# Redesigning a nanobody against a DUF2750 protein

The target is a DUF2750 domain-containing protein from *Microbulbifer agarilyticus*.

Target sequence: MDDTPEEAQQRHLLFMQHLIEHGVAWALHNGEGLANWQTGDGDLLLPLWSSCNAAESALANFEGYEPIQIGKKDLLDQVLPAAESHGMWIGTNLNSSLAGLDVPAAYLKEVVSSGRSS

Starting nanobody, numbered sequentially rather than by an antibody scheme: QVQLVESGGSLVQPGGSLRLSCAASGRTSRVYAMGWFRQAPGKEREFVAAISLSGGTTNYADSAKGRFTLSRDNTKNTVYLQMNSLKPDDTAVYYCAAGSEGVYPYNEFIYFYWGQGTQVTVSS

Computed backbone of the complex, before any changes:
């Protein structure tokens, strides 16, 4: 357990600020797809980060992955709609132990497309 | 998904009281806090109050302290905002919000479900 509620929320808020300002995110990719996994509750989780360095901090958890930047068009047209259709949660700036906050993909899709309200 | 339905907004005279309700339905297992924000015409949306669903801890904006009380129904995912000593400055659309239990309860980005809002108008 390498995380506190304050640290997790700070990273989440940094992710949200960056997403709203720039419309881009970083993920991990292995040539076949973006890193994702099923949580103990049975939910699917897709991690996204606000910077390359933040995504790189999690690389030890994934064999054969590399950071990739996802632009606004790809977030809105492909990544977030696909995540929403699968009922996925988005991990926001998870730390090196993959701890942190997550939010529904539908929420992030709304934020990127229209601003801050659901 | 979670749906939030607000009710209780009305027209009231200064000094009056109103009680707002917000019922959460759907998959609520990841909802750890519920609260209220408000937006007056021409102003940014602002935090009013929030309650932790795990521990019952409440947080209030300075403008609400002493006049508003946030409570929950232990048997339902429903919260209530009792608003007393209402002033014209309290006129706004009041939004229910649900999301993460937070160190930063005033920050709207830890709330990822939002209601459509209920209008409160304080006027003679």
């Amino acid at each position: 357990m390498d995380d506190t509620p304050e640290e997790a929320q700070q990273r989440h808020l940094l992710f949200m600020q960056h997403l709203i300002e720039h419309g881009v995110a970083w993920a991990l990719h292995n040539g076949e797809g973006l890193a994702n996994w099923q949580t103990g509750d049975g939910d699917l989780l897709l991690p996204l980060w606000s910077s390359c360095n933040a995504a790189e901090s999690a690389l030890a958890n994934f064999e054969g992955y590399e950071p990739i930047q996802i632009g606004k068009k790809d977030l809105l047209d492909q990544v977030l709609p696909a995540a929403e259709s699968h009922g996925m949660w988005i991990g926001t700036n998870l730390n090196s132990s993959l701890a942190g906050l997550d939010v529904p993909a539908a929420y992030l899709k709304e934020v990127v497309s229209s601003g801050r309200s659901s | 998904q979670v749906q939030l339905v607000e009710s209780g907004g009305s027209l009231v005279q200064p000094g009056g009281s109103l009680r707002l309700s917000c019922a959460a339905s759907g998959r609520t297992s990841r909802v750890y806090a519920m609260g209220w924000f408000r937006q007056a015409p021409g102003k940014e949306r602002e935090f009013v109050a929030a309650i932790s669903l795990s521990g019952g801890t409440t947080n209030y904006a300075d403008s609400a302290k002493g006049r508003f009380t946030l409570s929950r129904d232990n048997t339902k995912n429903t919260v209530y905002l009792q608003m007393n000593s209402l002033k014209p400055d309290d006129t706004a659309v009041y939004y229910c919000a649900a999301g993460s239990e937070g160190v930063y309860p005033y920050n709207e980005f830890i709330y990822f479900y939002w209601g459509q809002g209920t209008q409160v108008t304080v006027s003679s």

Every structure and outcome here comes from computation, not from binding measurements.

## Candidate 1

Phe112Tyr, in the binder's CDR3, is predicted to improve binding over the starting design and becomes the incumbent. Both rings rest against the target's Trp89, Val103, Pro104 and Tyr107, a largely nonpolar patch that suits an aromatic side chain. Tyrosine adds a hydroxyl, but no new contact explains its advantage.

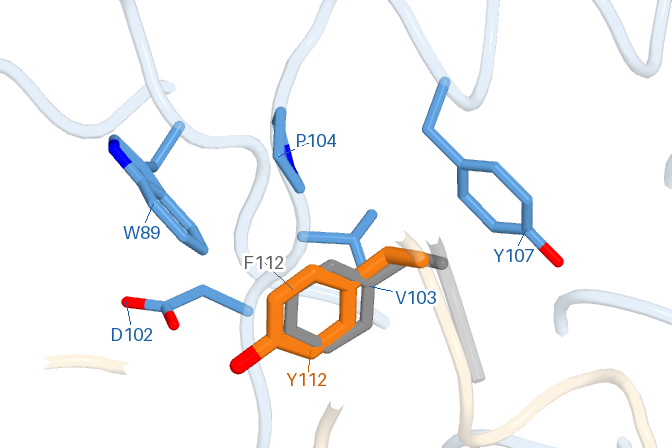
Phe112Tyr by target Trp89, Val103, Pro104 and Tyr107, with the old side chain gray, the new one orange and target residues blue. These views use one predicted model apiece and draw its polar contacts as dashes; some don't hold up in repeat predictions, and the text doesn't count them.

## Candidate 2

Phe109Val comes out behind in the prediction and is dropped. This CDR3 residue keeps its backbone hydrogen bond to target His12 and its packing on Met16, but loses Ile20, probably because valine is too short. Binder Ile110 gains packing on target Gln9, while binder Glu101 and Tyr104 lose hydrogen bonds to target Gln9 and Gln10, respectively.

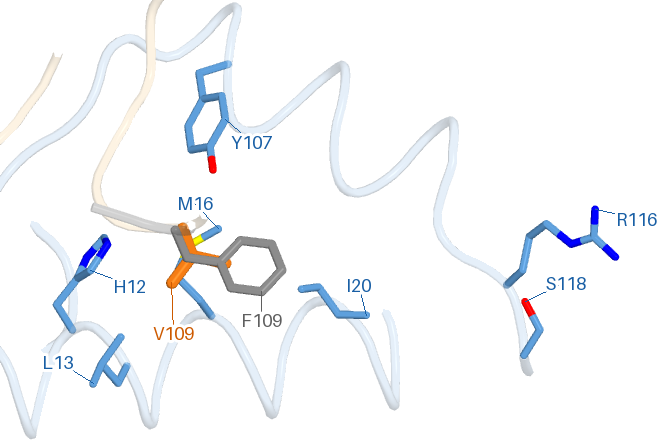
Phe109Val with target His12, Met16 and Ile20.

## Candidate 3

Arg30Ile/Tyr111Asp is predicted to impair binding severely, so the incumbent stays. No reliable bound arrangement emerges. In the incumbent, CDR1's Arg30 forms salt bridges with target Asp43 and Asp102 and leans on Trp89, whereas CDR3's Tyr111 only grazes target Tyr107. Removing the positive charge is the likelier cause, though the changes are not separated.

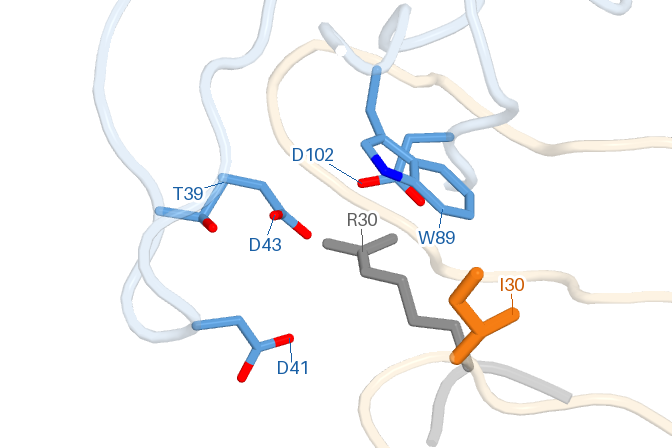
Arg30Ile overlaid on the incumbent's pose, near target Asp43, Trp89 and Asp102.

## Candidate 4

Asn107Tyr/Tyr112Trp falls far behind in the prediction and is set aside. Both CDR3 positions keep their partners: target Leu13 for 107, the nonpolar patch for 112. However, binder Tyr104 loses packing on target Gln10 and Leu13, and binder Glu101 loses its backbone bond to Gln9, although binder Ile110 gains contact there. The added bulk at either position may shift the loop.

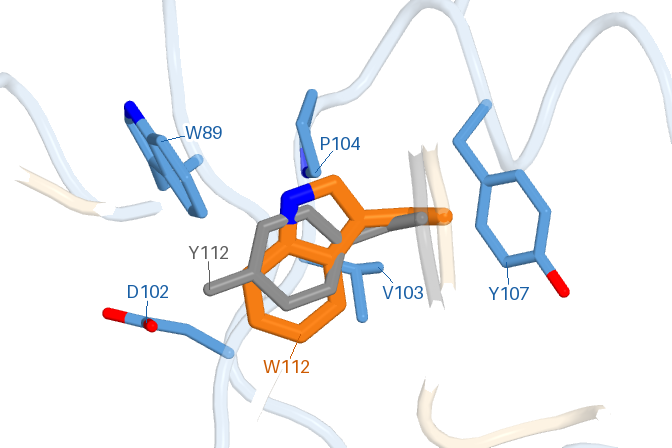
Tyr112Trp among target Trp89, Val103, Pro104 and Tyr107.

## Candidate 5

Tyr113Arg is predicted to destabilize the complex and is not kept. This CDR3 tyrosine lies against target Pro104, a natural partner for an aromatic ring, while the flexible, charged arginine finds no lasting contact. Binder Glu101 and Tyr104 also lose contacts, with binder Ile110 again settling against target Gln9.

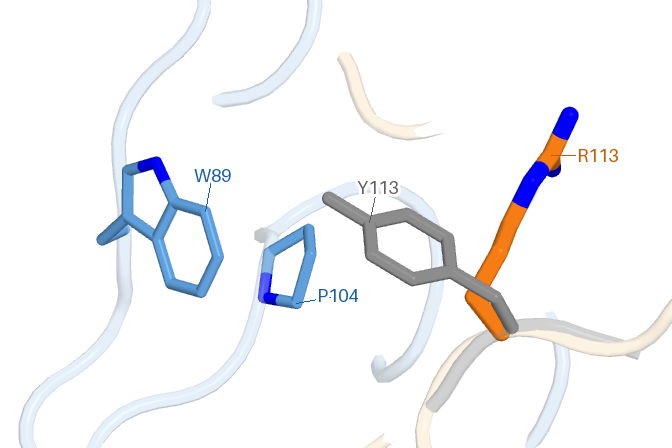
Tyr113Arg beside target Trp89 and Pro104.

## Candidate 6

With Tyr112Met, predicted binding diminishes sharply, and the incumbent holds. Methionine still touches target Val103, Pro104 and Tyr107 but loses Trp89, and new packing between binder Ile110 and target Leu13 does not compensate. Hydrophobicity alone seems insufficient, perhaps because a flexible chain cannot cover the patch as a flat ring does.

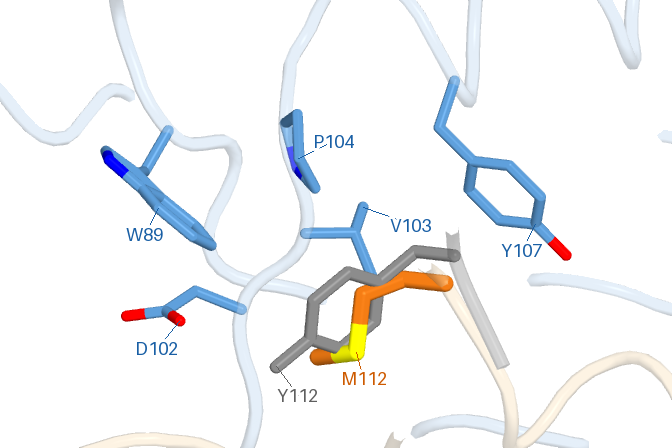
Tyr112Met with target Trp89, Val103, Pro104 and Tyr107.

## Candidate 7

Tyr112Thr is predicted to destabilize the complex greatly and is discarded. The binder can no longer be placed with confidence. Threonine retains a hydroxyl but is probably too small to span the patch from target Trp89 to Tyr107. As a lone change, it shows how heavily the modelled interface depends on this position.

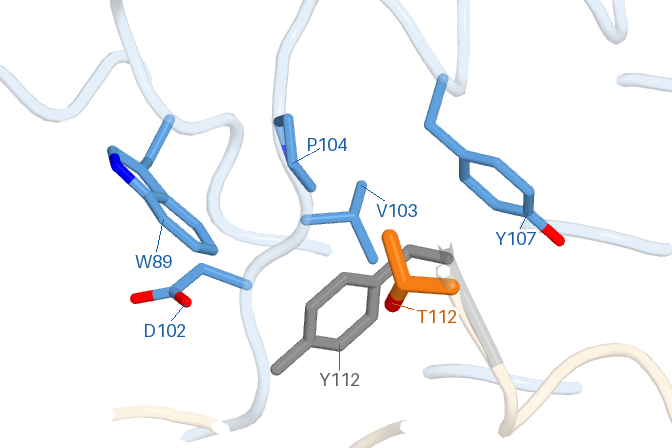
Tyr112Thr facing target Trp89, Val103, Pro104 and Tyr107.

## Candidate 8

Tyr112Leu/Tyr113Phe comes out far behind in the prediction, leaving the incumbent in place. The binding geometry becomes uncertain. Phenylalanine preserves the kind of ring that meets target Pro104, whereas leucine removes the ring from the nonpolar patch. Given the methionine and threonine results, position 112 is the stronger suspect.

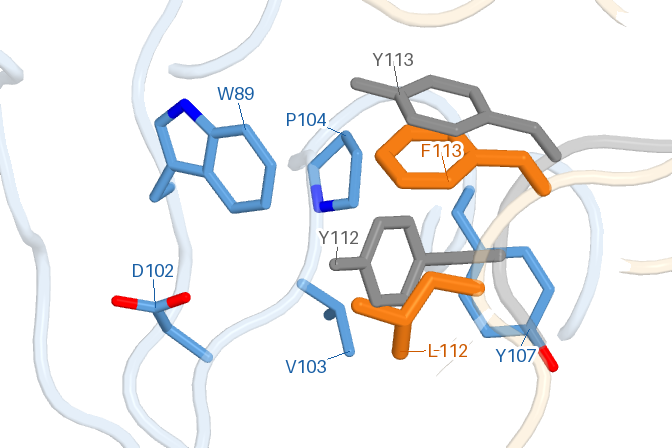
Tyr112Leu/Tyr113Phe near target Trp89, Val103, Pro104 and Tyr107.

## Candidate 9

Arg30Ile/Ile110Val is predicted to diminish binding drastically and is rejected. No dependable pose is found. CDR3's Ile110 only brushes target Gln9, His12 and Leu13, so shortening it looks minor. Isoleucine at 30 cannot pair with target Asp43 or Asp102, and its presence in candidate 3 too strengthens the case against it.

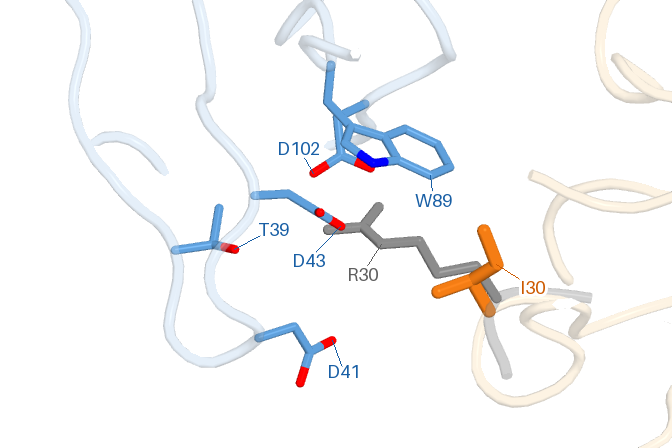
Arg30Ile by target Asp43, Trp89 and Asp102.

## Candidate 10

Tyr104Glu/Ile110Leu is predicted to boost binding and becomes the incumbent. In CDR3, Tyr104 packs along the target helix at Glu6, Gln9, Gln10 and Leu13 and hydrogen bonds to Gln10. Glutamate keeps only the backbone bond to Gln9, and binder Glu101 loses its own bond to that residue.

Meanwhile, Leu110 packs against target Gln9 and Leu13, which isoleucine scarcely reaches. Leucine branches farther from the backbone and may fit the helix better, but neither change can be credited alone.

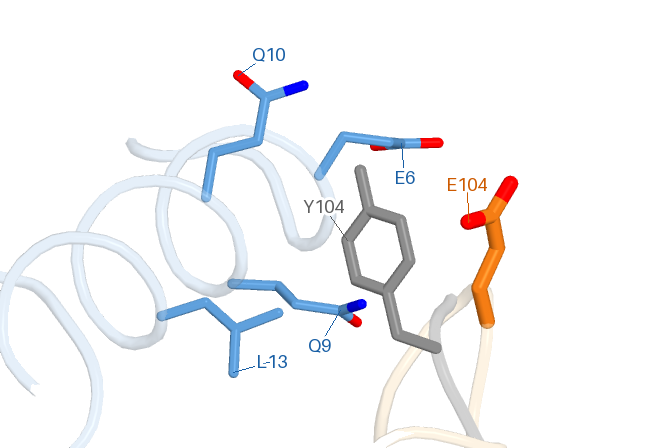
Tyr104Glu alongside target Glu6, Gln9, Gln10 and Leu13.

## Candidate 11

For Arg27His/Arg30Trp, the prediction is a steep loss of binding, and the incumbent remains. The complex has no trustworthy pose. Both CDR1 arginines form salt bridges with target Asp43, and Arg30 also reaches Asp102. Histidine is mostly neutral and tryptophan uncharged, so these acidic residues probably lose their partners.

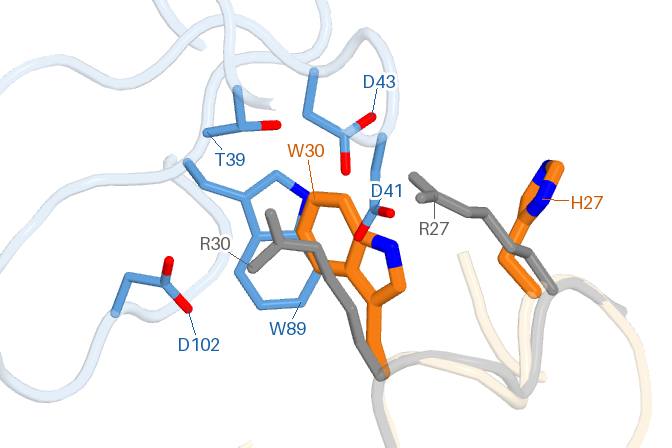
Arg27His/Arg30Trp overlaid on the incumbent's pose, near target Asp41, Asp43 and Asp102.

## Candidate 12

Arg30Trp/Tyr112Thr trails far behind in the prediction and goes no further. Its placement on the target is unresolved. The pair removes both the charge facing target Asp43 and Asp102 and the ring covering the nonpolar patch. Tyr112Thr alone has a similar effect in candidate 7, so little is learned about tryptophan at 30.

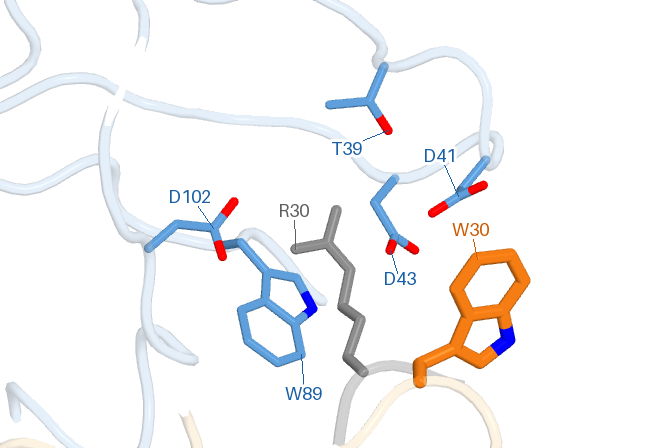
Arg30Trp superimposed on the incumbent's pose, by target Asp43, Trp89 and Asp102.

## Candidate 13

Leu110Gln/Tyr112Val is predicted to impair binding heavily and is not adopted. No convincing docked structure results. Glutamine puts a polar group where leucine meets target Gln9 and Leu13, and valine offers the patch much less surface than tyrosine. Either could contribute.

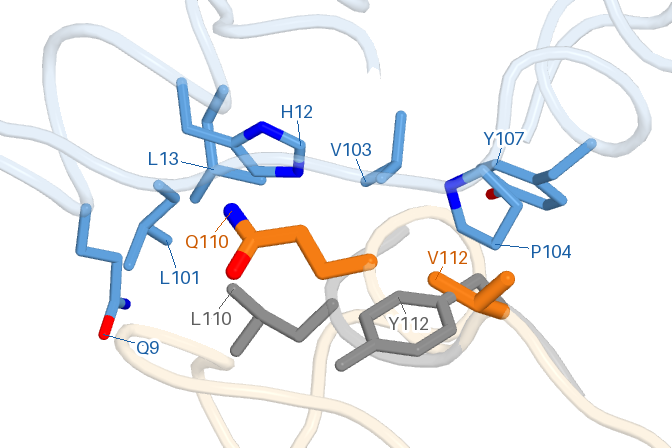
Leu110Gln/Tyr112Val overlaid on the incumbent's pose, with target Gln9, Leu13, Val103, Pro104 and Tyr107.

## Candidate 14

Phe109Tyr/Tyr111Phe is predicted to stabilize the complex and takes over as incumbent. Tyr109 retains the backbone bond to target His12 and, unlike valine, reaches both Met16 and Ile20. Phe111, like its predecessor, only skims target Tyr107. Binder Pro105 gains a backbone hydrogen bond to target Gln9, hinting at a small loop adjustment, but the contacts do not reveal which change helps.

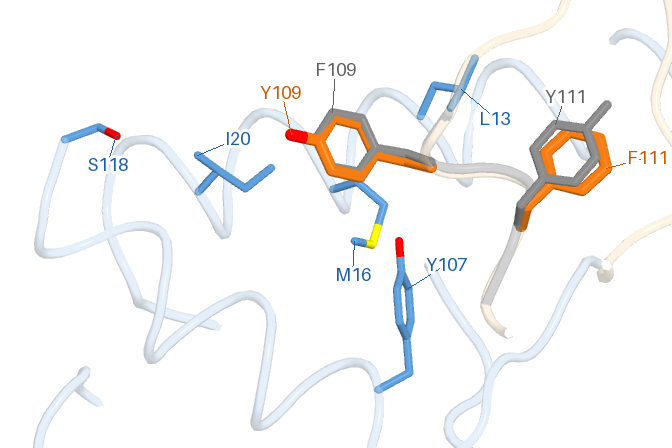
Phe109Tyr/Tyr111Phe near target Met16, Ile20 and Tyr107.

## Candidate 15

Asn107Asp/Tyr112Asp comes out far behind in the prediction and is abandoned. The binder's position becomes indeterminate. Asn107 packs on target Leu13 and Tyr112 on the nonpolar patch, so both CDR3 changes bring negative charge to hydrophobic surfaces, where shedding water would probably be costly.

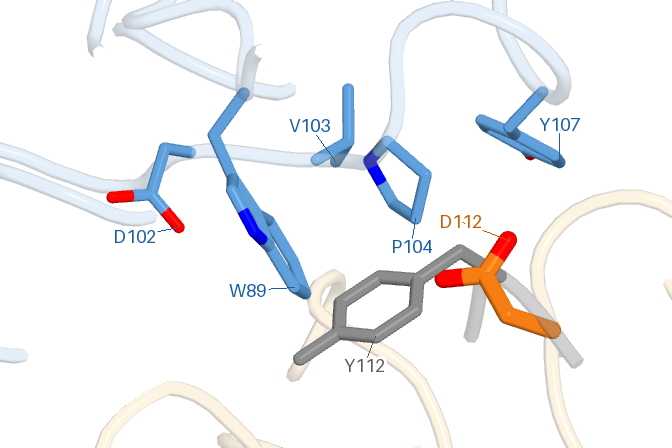
Tyr112Asp with target Trp89, Asp102, Val103, Pro104 and Tyr107.

## Candidate 16

Gly102Leu is predicted to diminish binding, so the incumbent stands. Either residue makes only glancing contact with target Gln9, and binder Val103 gains packing on target Pro5. These contacts do not explain the decline, though CDR3 may need glycine's backbone freedom here.

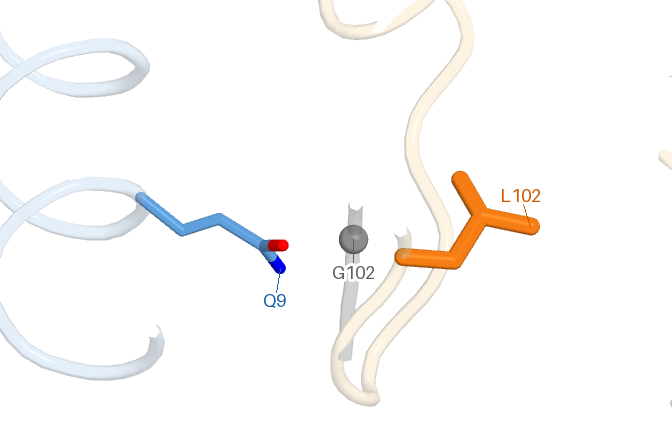
Gly102Leu next to target Gln9.

## The final design

Candidate 14 is the best overall, carrying Tyr104Glu/Phe109Tyr/Ile110Leu/Tyr111Phe/Phe112Tyr. It comes out far ahead of the starting design in the prediction, with a confidently modelled interface.

Final sequence: QVQLVESGGSLVQPGGSLRLSCAASGRTSRVYAMGWFRQAPGKEREFVAAISLSGGTTNYADSAKGRFTLSRDNTKNTVYLQMNSLKPDDTAVYYCAAGSEGVEPYNEYLFYYWGQGTQVTVSS

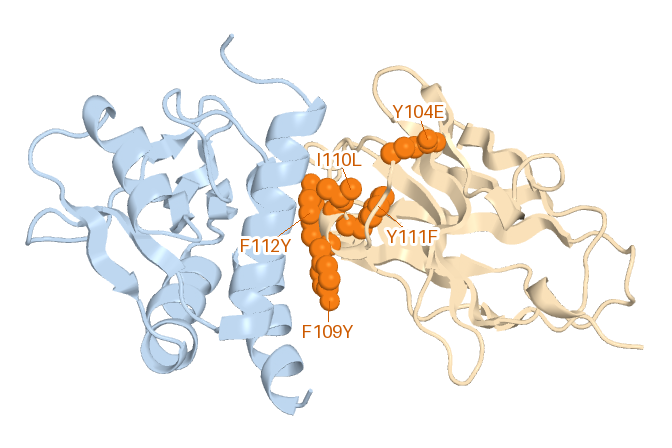
The final complex, with the target pale blue, the binder pale orange and side chains that differ from the start as orange spheres.

## What this target wants

The predictions favor a six-membered aromatic ring at binder position 112, preferably tyrosine, against target Trp89, Val103, Pro104 and Tyr107. Neighboring binder Tyr113 supplies another ring for target Pro104.

Along the target helix, they favor an aromatic residue at binder 109, long enough to reach Met16 and Ile20. Leucine at 110, against target Gln9 and Leu13, and glutamate at 104 are supported only as a pair. Backbone hydrogen bonds from binder Val103 and Pro105 to target Gln9, and from binder Tyr109 to target His12, also hold the loop.

In CDR1, the predictions favor keeping Arg27 and especially Arg30, which finally pairs with target Asp41, Asp43 and Asp102, although neither arginine is changed alone.

They argue against uncharged replacements at 30, nonaromatic residues at 112, valine at 109, arginine at 113, leucine at 102, and enlarging 107 and 112 together.